Client: The target is a DNA methylase from Bclasvirinae: MIRETYVSAAAGETDAVIIETDPTLAEVGVSMFSAFDQPELEAALDASQVGAIVRQLTTWLAERAR

The starting minibinder is: GPPVRLSEGSTAREAIAALYELAGSPNVRREATDDERVYRIDLSDLPEDARVEAFVIAIIAALLNAVEDPRVSRAEVRLSGDRITLSIEYLA

In silico complex, binder last:
């Protein structure tokens, strides 16, 4: 039935990156937290800032593959 | 497997395709509900090196989906033990 959707919440602590949008805003909210009661990082990013992060991450991936 | 290739100009679709290619899709799952759609990719059993790469690619995919598609209300990447989940929720 509907079961497997819930396995991961039952696992408890997770590392997560959560991105939320609001159609009335030109920015996305990004939240990050680690397992076990760790401080969250929160930021509001516009599309240009998101693009910059994506570029840095893709560069990191390419350099790691070398 | 073949190297996963993403560039600074990659699209949300290309990022998701890269994740599928890296994972080999043994546990890909997609869900839909009556009131909203949730697209979910669930990966497990990856070696540690591939798991870090998959986590980063999933984050890129989440960011690009959220920026490119105005129907996306939420995107999240979770790492729980050795499992990575990318979930994308749509407004209507």
């Amino acid at each position: 039935m509907i079961r497997e959707t819930y396995v991961s919440a039952a696992a408890g602590e997770t590392d997560a990156v959560i991105i939320e949008t609001d159609p009335t805003l030109a920015e996305v909210g990004v939240s990050m937290f680690s397992a076990f009661d760790q401080p969250e990082l929160e930021a509001a990013l516009d599309a240009s800032q998101v693009g910059a992060i994506v570029r840095q991450l893709t560069t990191w991936l390419a350099e790691r593959a070398r | 497997g073949p190297p996963v290739r993403l560039s600074e100009g990659s699209t949300a679709r290309e990022a998701i395709a890269a994740l599928y290619e890296l994972a080999g899709s043994p546990n890909v799952r997609r869900e839909a509900t009556d009131d909203e759609r949730v697209y979910r990719i669930d990966l497990s059993d990856l070696p540690e090196d591939a798991r870090v790469e998959a986590f980063v690619i999933a984050i890129i995919a989440a960011l690009l989906n959220a920026v490119e598609d105005p129907r996306v209300s939420r995107a999240e990447v979770r790492l729980s033990g050795d499992r990575i989940t990318l979930s994308i929720e749509y407004l209507a």

How does it sit?

Consultant: Every structure and binding outcome here is a computer prediction, not a measurement. The binder's third strand pairs with a target strand, its S73, A75, V77 and L79 making backbone hydrogen bonds to target T21, I19, V17 and D15. Alongside, the binder's second helix lays V56, I60, L63, L64 and V67 against a hydrophobic stripe on a target helix: V50, V54, L57, W60 and L61. This is our working design until something improves on it.

Client: Is binding lost with V56Y, A62Y and S73W?

Consultant: Yes, predicted binding declines sharply. Binder V56 normally nestles against target L57, W60 and L61, and binder A62 grazes target I19. Bulky rings may not fit, but this design has no reliable placement to show which mutation matters.

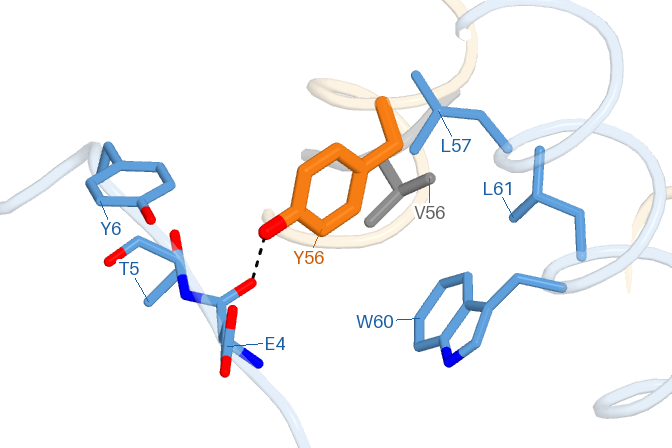
V56Y near target L57, W60 and L61, with the old side chain gray, the new one orange and target residues blue. Dashes in these pictures mark polar contacts in a single prediction; the text counts only contacts that most of the models share.

Client: What is the expected outcome of E8N, V72E and R78N?

Consultant: Likely much impaired relative to the working design. Beforehand, binder E8 meets target R55, the binder V72 backbone bonds to target T21, and binder R78 reaches target T14 and A16. Afterward, the pose is too uncertain to reveal a cause.

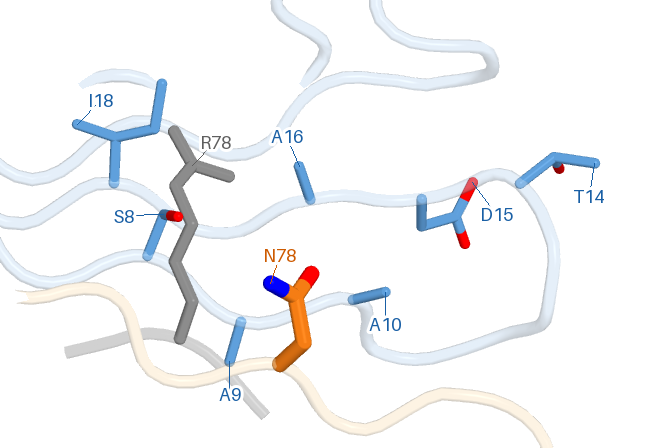
R78N beside target T14, D15 and A16.

Client: Would G9D hurt the binder's grip?

Consultant: No, predicted binding holds steady. This binder loop position makes no lasting target contact as glycine or aspartate. The working design stays unchanged.

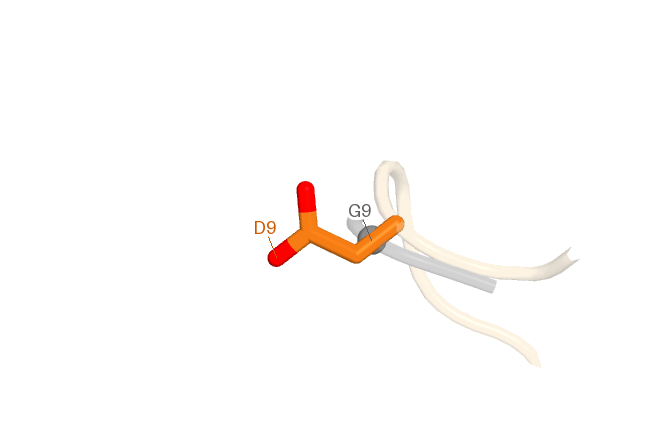
G9D, with no target residue close enough to draw.

Client: Is binding lost with L6S and I60V?

Consultant: Yes, modelled binding declines. Serine gives up binder L6's faint contact with target T58 and L61. The valine still meets target L57, but the pose shifts and binder E8 leaves target R55. The smaller side chains may support the helix contact less well.

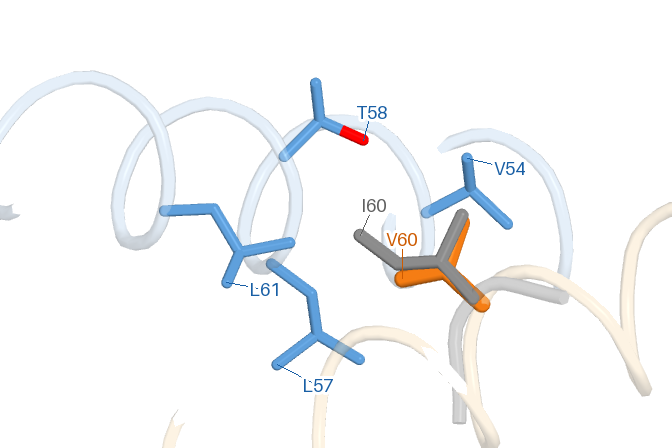
I60V facing target V54, L57, T58 and L61.

Client: How should L64F compare with the working design?

Consultant: Binding is predicted to be far weaker. Binder L64 rests on target V54, whereas phenylalanine finds no stable contact. Binder I59 also leaves target V17, suggesting that the rigid ring disturbs how the helix sits.

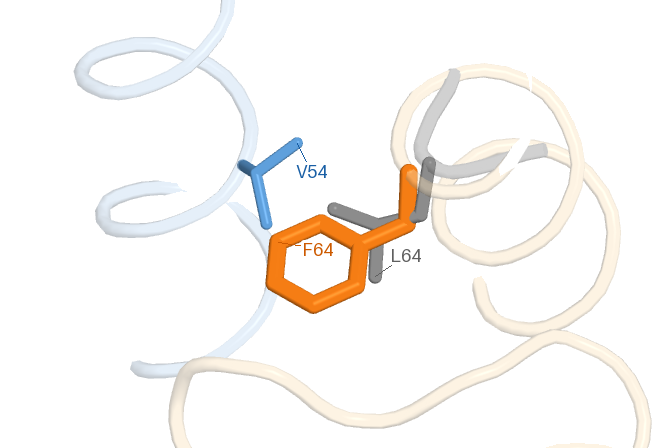
L64F near target V54.

Client: Would G9D with L91R loosen the grip?

Consultant: No, the pair is predicted to improve it. Binder L91 has no regular partner, but arginine, long and polar at its tip, hydrogen-bonds to target T21 and lies against target P23. G9D still contacts nothing and is neutral alone, so L91R probably supplies the gain. Both join the working design.

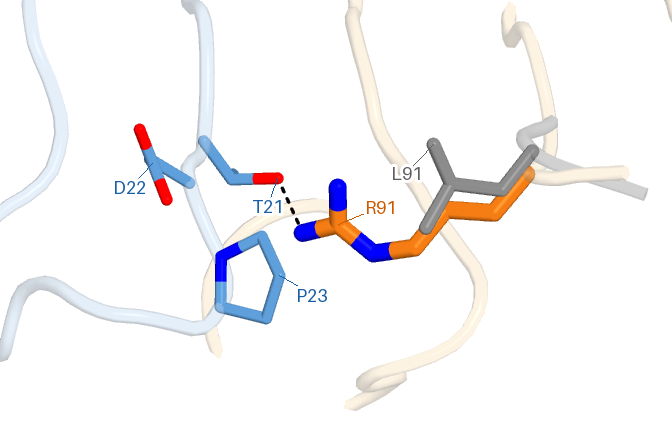
L91R beside target T21, D22 and P23.

Client: Do L64A and A75G cost binding?

Consultant: Yes, computed binding declines. Alanine at binder position 64 scarcely reaches target V54, while glycine keeps the backbone bond to target I19. Lost hydrophobic contact or a more flexible strand could be responsible.

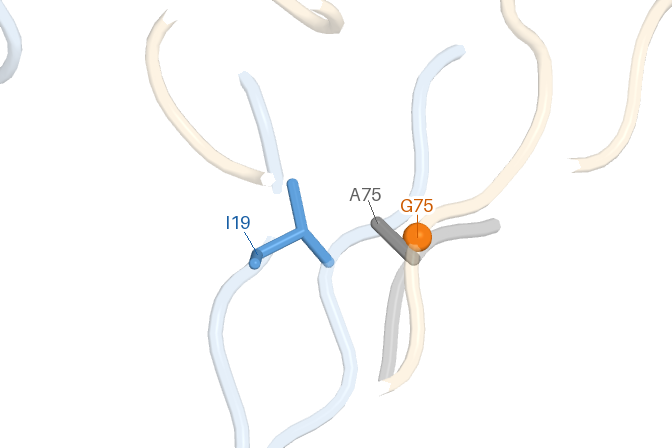
A75G opposite target I19.

Client: What do you expect from A62R and R78I?

Consultant: Binding is expected to be severely impaired. In the working design, binder A62 brushes target I19 and binder R78 leans on target A16. Arginine may be too large for position 62, but there is no trustworthy pose to check.

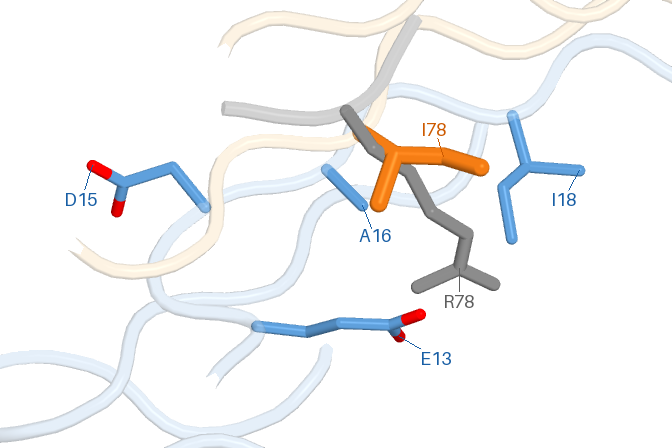
R78I, laid onto the earlier design's pose, near target D15, A16 and I18.

Client: Would E8N and V72A weaken the hold?

Consultant: No, it is predicted to stay about level. Binder N8 still touches target R55, without glutamate's salt bridge, and binder A72 keeps the backbone bond to target T21. That salt bridge appears dispensable. Neither mutation is carried forward.

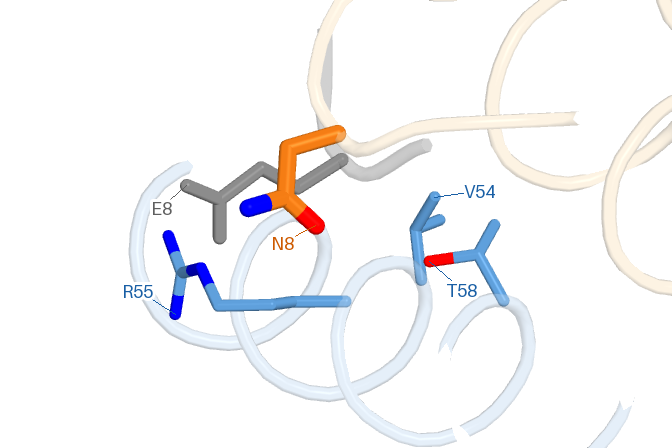
E8N near target V54, R55 and T58.

Client: Is binding lost with A62Q, R74Y and E76R?

Consultant: Yes, predicted binding falls steeply. Tyrosine still contacts target I18 but cannot replace binder R74's salt bridge to target E20. Binder positions 62 and 76 touch the target only lightly, before and after, so the contacts do not single out a cause for so large a drop.

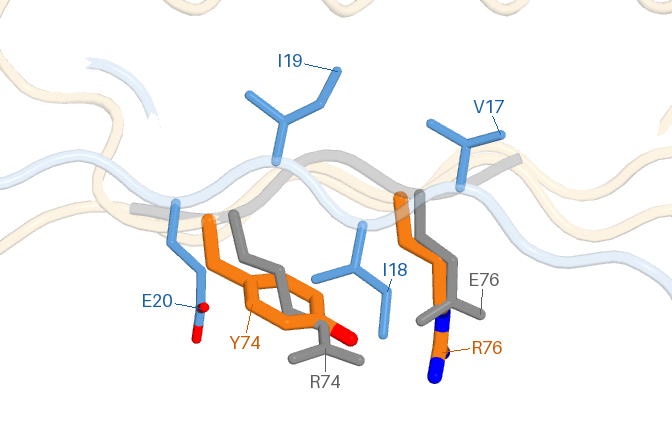
R74Y and E76R along target V17, I18, I19 and E20.

Client: What is the outlook for V56A and A66K?

Consultant: Likely far worse than the working design, with no dependable predicted pose. Alanine would cover less of target L57, W60 and L61 than binder V56 does. Lysine adds length and charge where binder A66 skims target I19 and T21. Either could do harm.

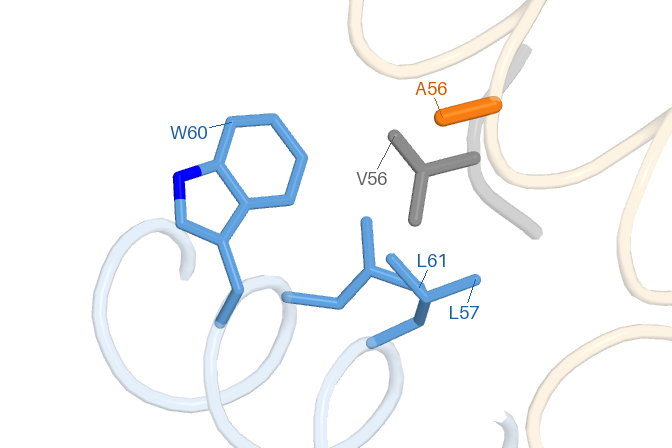
V56A facing target L57, W60 and L61.

Client: Would E53D, R78K and L79F hurt the grip?

Consultant: No, modelled binding holds steady. Binder D53 keeps the negative charge and the salt bridge to target R64, and binder F79 keeps the backbone bond to target D15, though binder K78 only brushes target A16. The working design stays as it is.

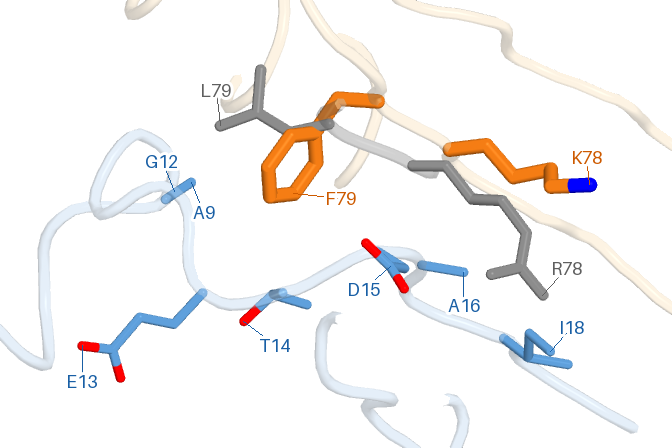
L79F and R78K near target T14, D15 and A16.

Client: Is binding lost with R30E, N65L and A75L?

Consultant: No, a gain is predicted. Binder L75 keeps its backbone bond to target I19 and adds side-chain packing there, while binder positions 30 and 65 remain without steady contact. Elsewhere, binder D49, V52 and F55 pick up target R64, A11 and T14. Better hydrophobic filling by L75 is plausible, though no design isolates it. All three enter the working design.

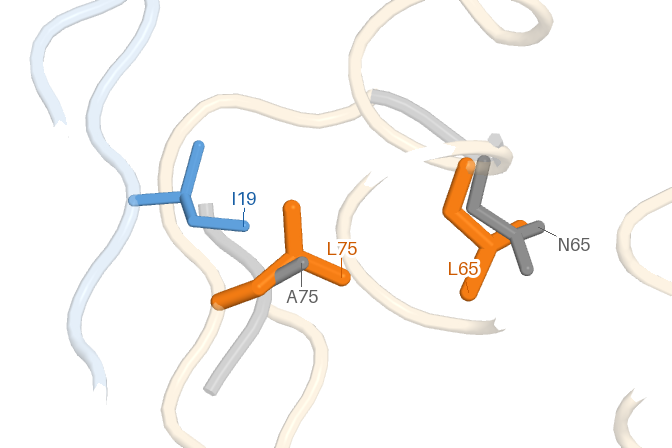
A75L and N65L, shown with target I19.

Client: How are E8D, S73N and L79F expected to fare?

Consultant: Likely impaired relative to the working design. The new residues retain their contacts with target R55, T21 and D15, which explains little. However, binder V52, F55 and I59 lose target A11, T14 and A10, so the helix may be less well seated.

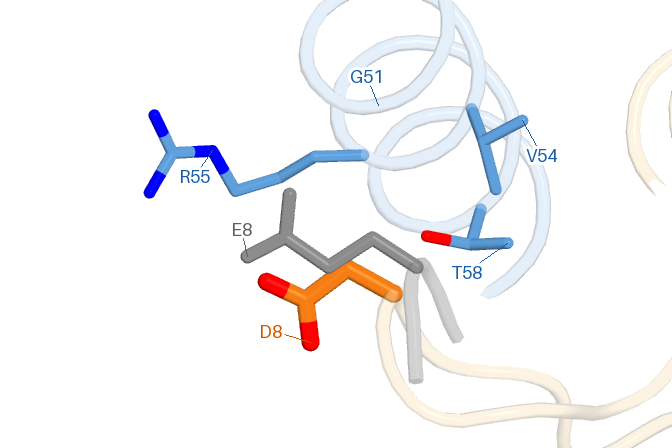
E8D near target V54, R55 and T58.

Client: Would F55Y hurt the binder's hold?

Consultant: No, it is predicted to strengthen it. Binder F55 already lies against target T14 and D15. Tyrosine keeps those contacts, reaches target A10, and hydrogen-bonds to target T14 and the backbone of target D15 and A16. Its hydroxyl appears well suited to this polar edge. The working design takes F55Y.

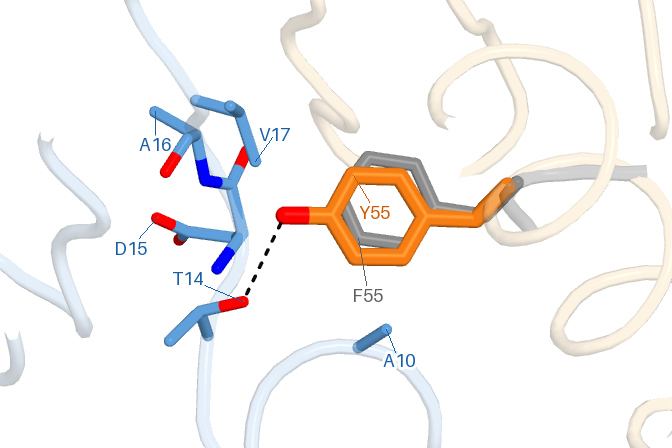
F55Y among target A10, T14, D15 and A16.

Client: Does binding drop with L75W and R91V?

Consultant: Yes, predicted binding drops heavily. Valine loses binder R91's hydrogen bonds to target T21 and hardly reaches target P23. Tryptophan still meets target I19, but binder Y55 parts from target T14, perhaps because the larger ring displaces the helix. Both mutations may contribute.

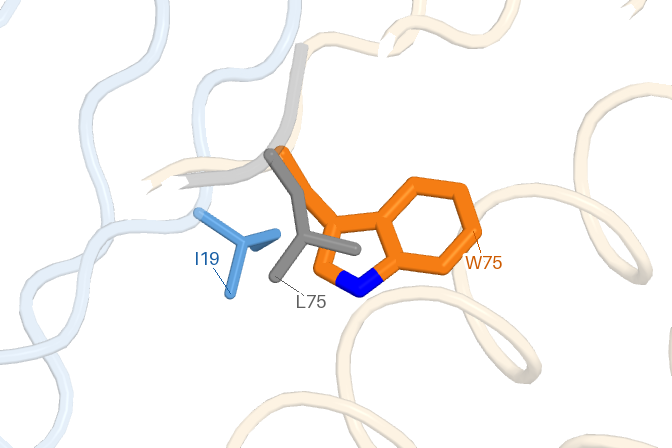
L75W beside target I19.

Client: Which design is best overall?

Consultant: The one carrying G9D, R30E, F55Y, N65L, A75L and L91R. It has a confidently modelled interface and is predicted to bind far better than the start: GPPVRLSEDSTAREAIAALYELAGSPNVREEATDDERVYRIDLSDLPEDARVEAYVIAIIAALLLAVEDPRVSRLEVRLSGDRITLSIEYRA

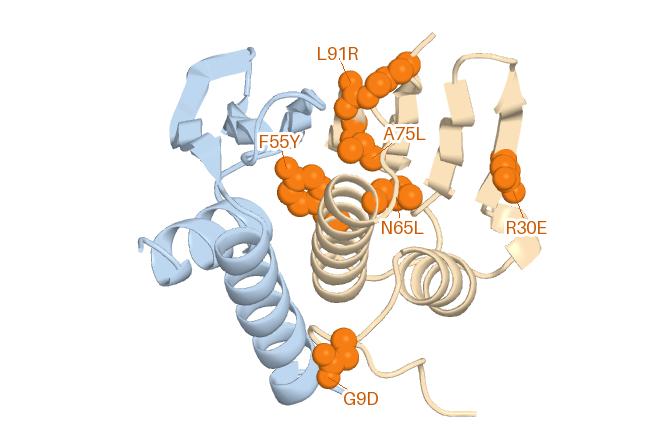
The final complex, with the target pale blue, the binder pale orange and side chains that differ from the start as orange spheres.

Client: What does this target want from a binder?

Consultant: The predictions favor a strand paired along target D15 to T21, beside a helix with medium-sized aliphatic side chains, such as binder V56, I60, L63 and L64, covering the target's hydrophobic stripe. At the edges they favor side chains that can reach hydrogen-bond partners: binder Y55 for target T14 to A16, and binder R91 for target T21. Leucine at binder position 75 seems to suit target I19, though that evidence comes from combined mutations.

Salt bridges look more negotiable, since those to target R55 and E20 can go without a predicted loss, and either acidic residue at binder position 53 reaches target R64.

The predictions argue most directly against phenylalanine at binder position 64. Less certainly, because these mutations come in groups, they disfavor enlarging binder A62, shrinking binder I60, L64 or R91, and going very small or bulky at binder positions 56 and 75.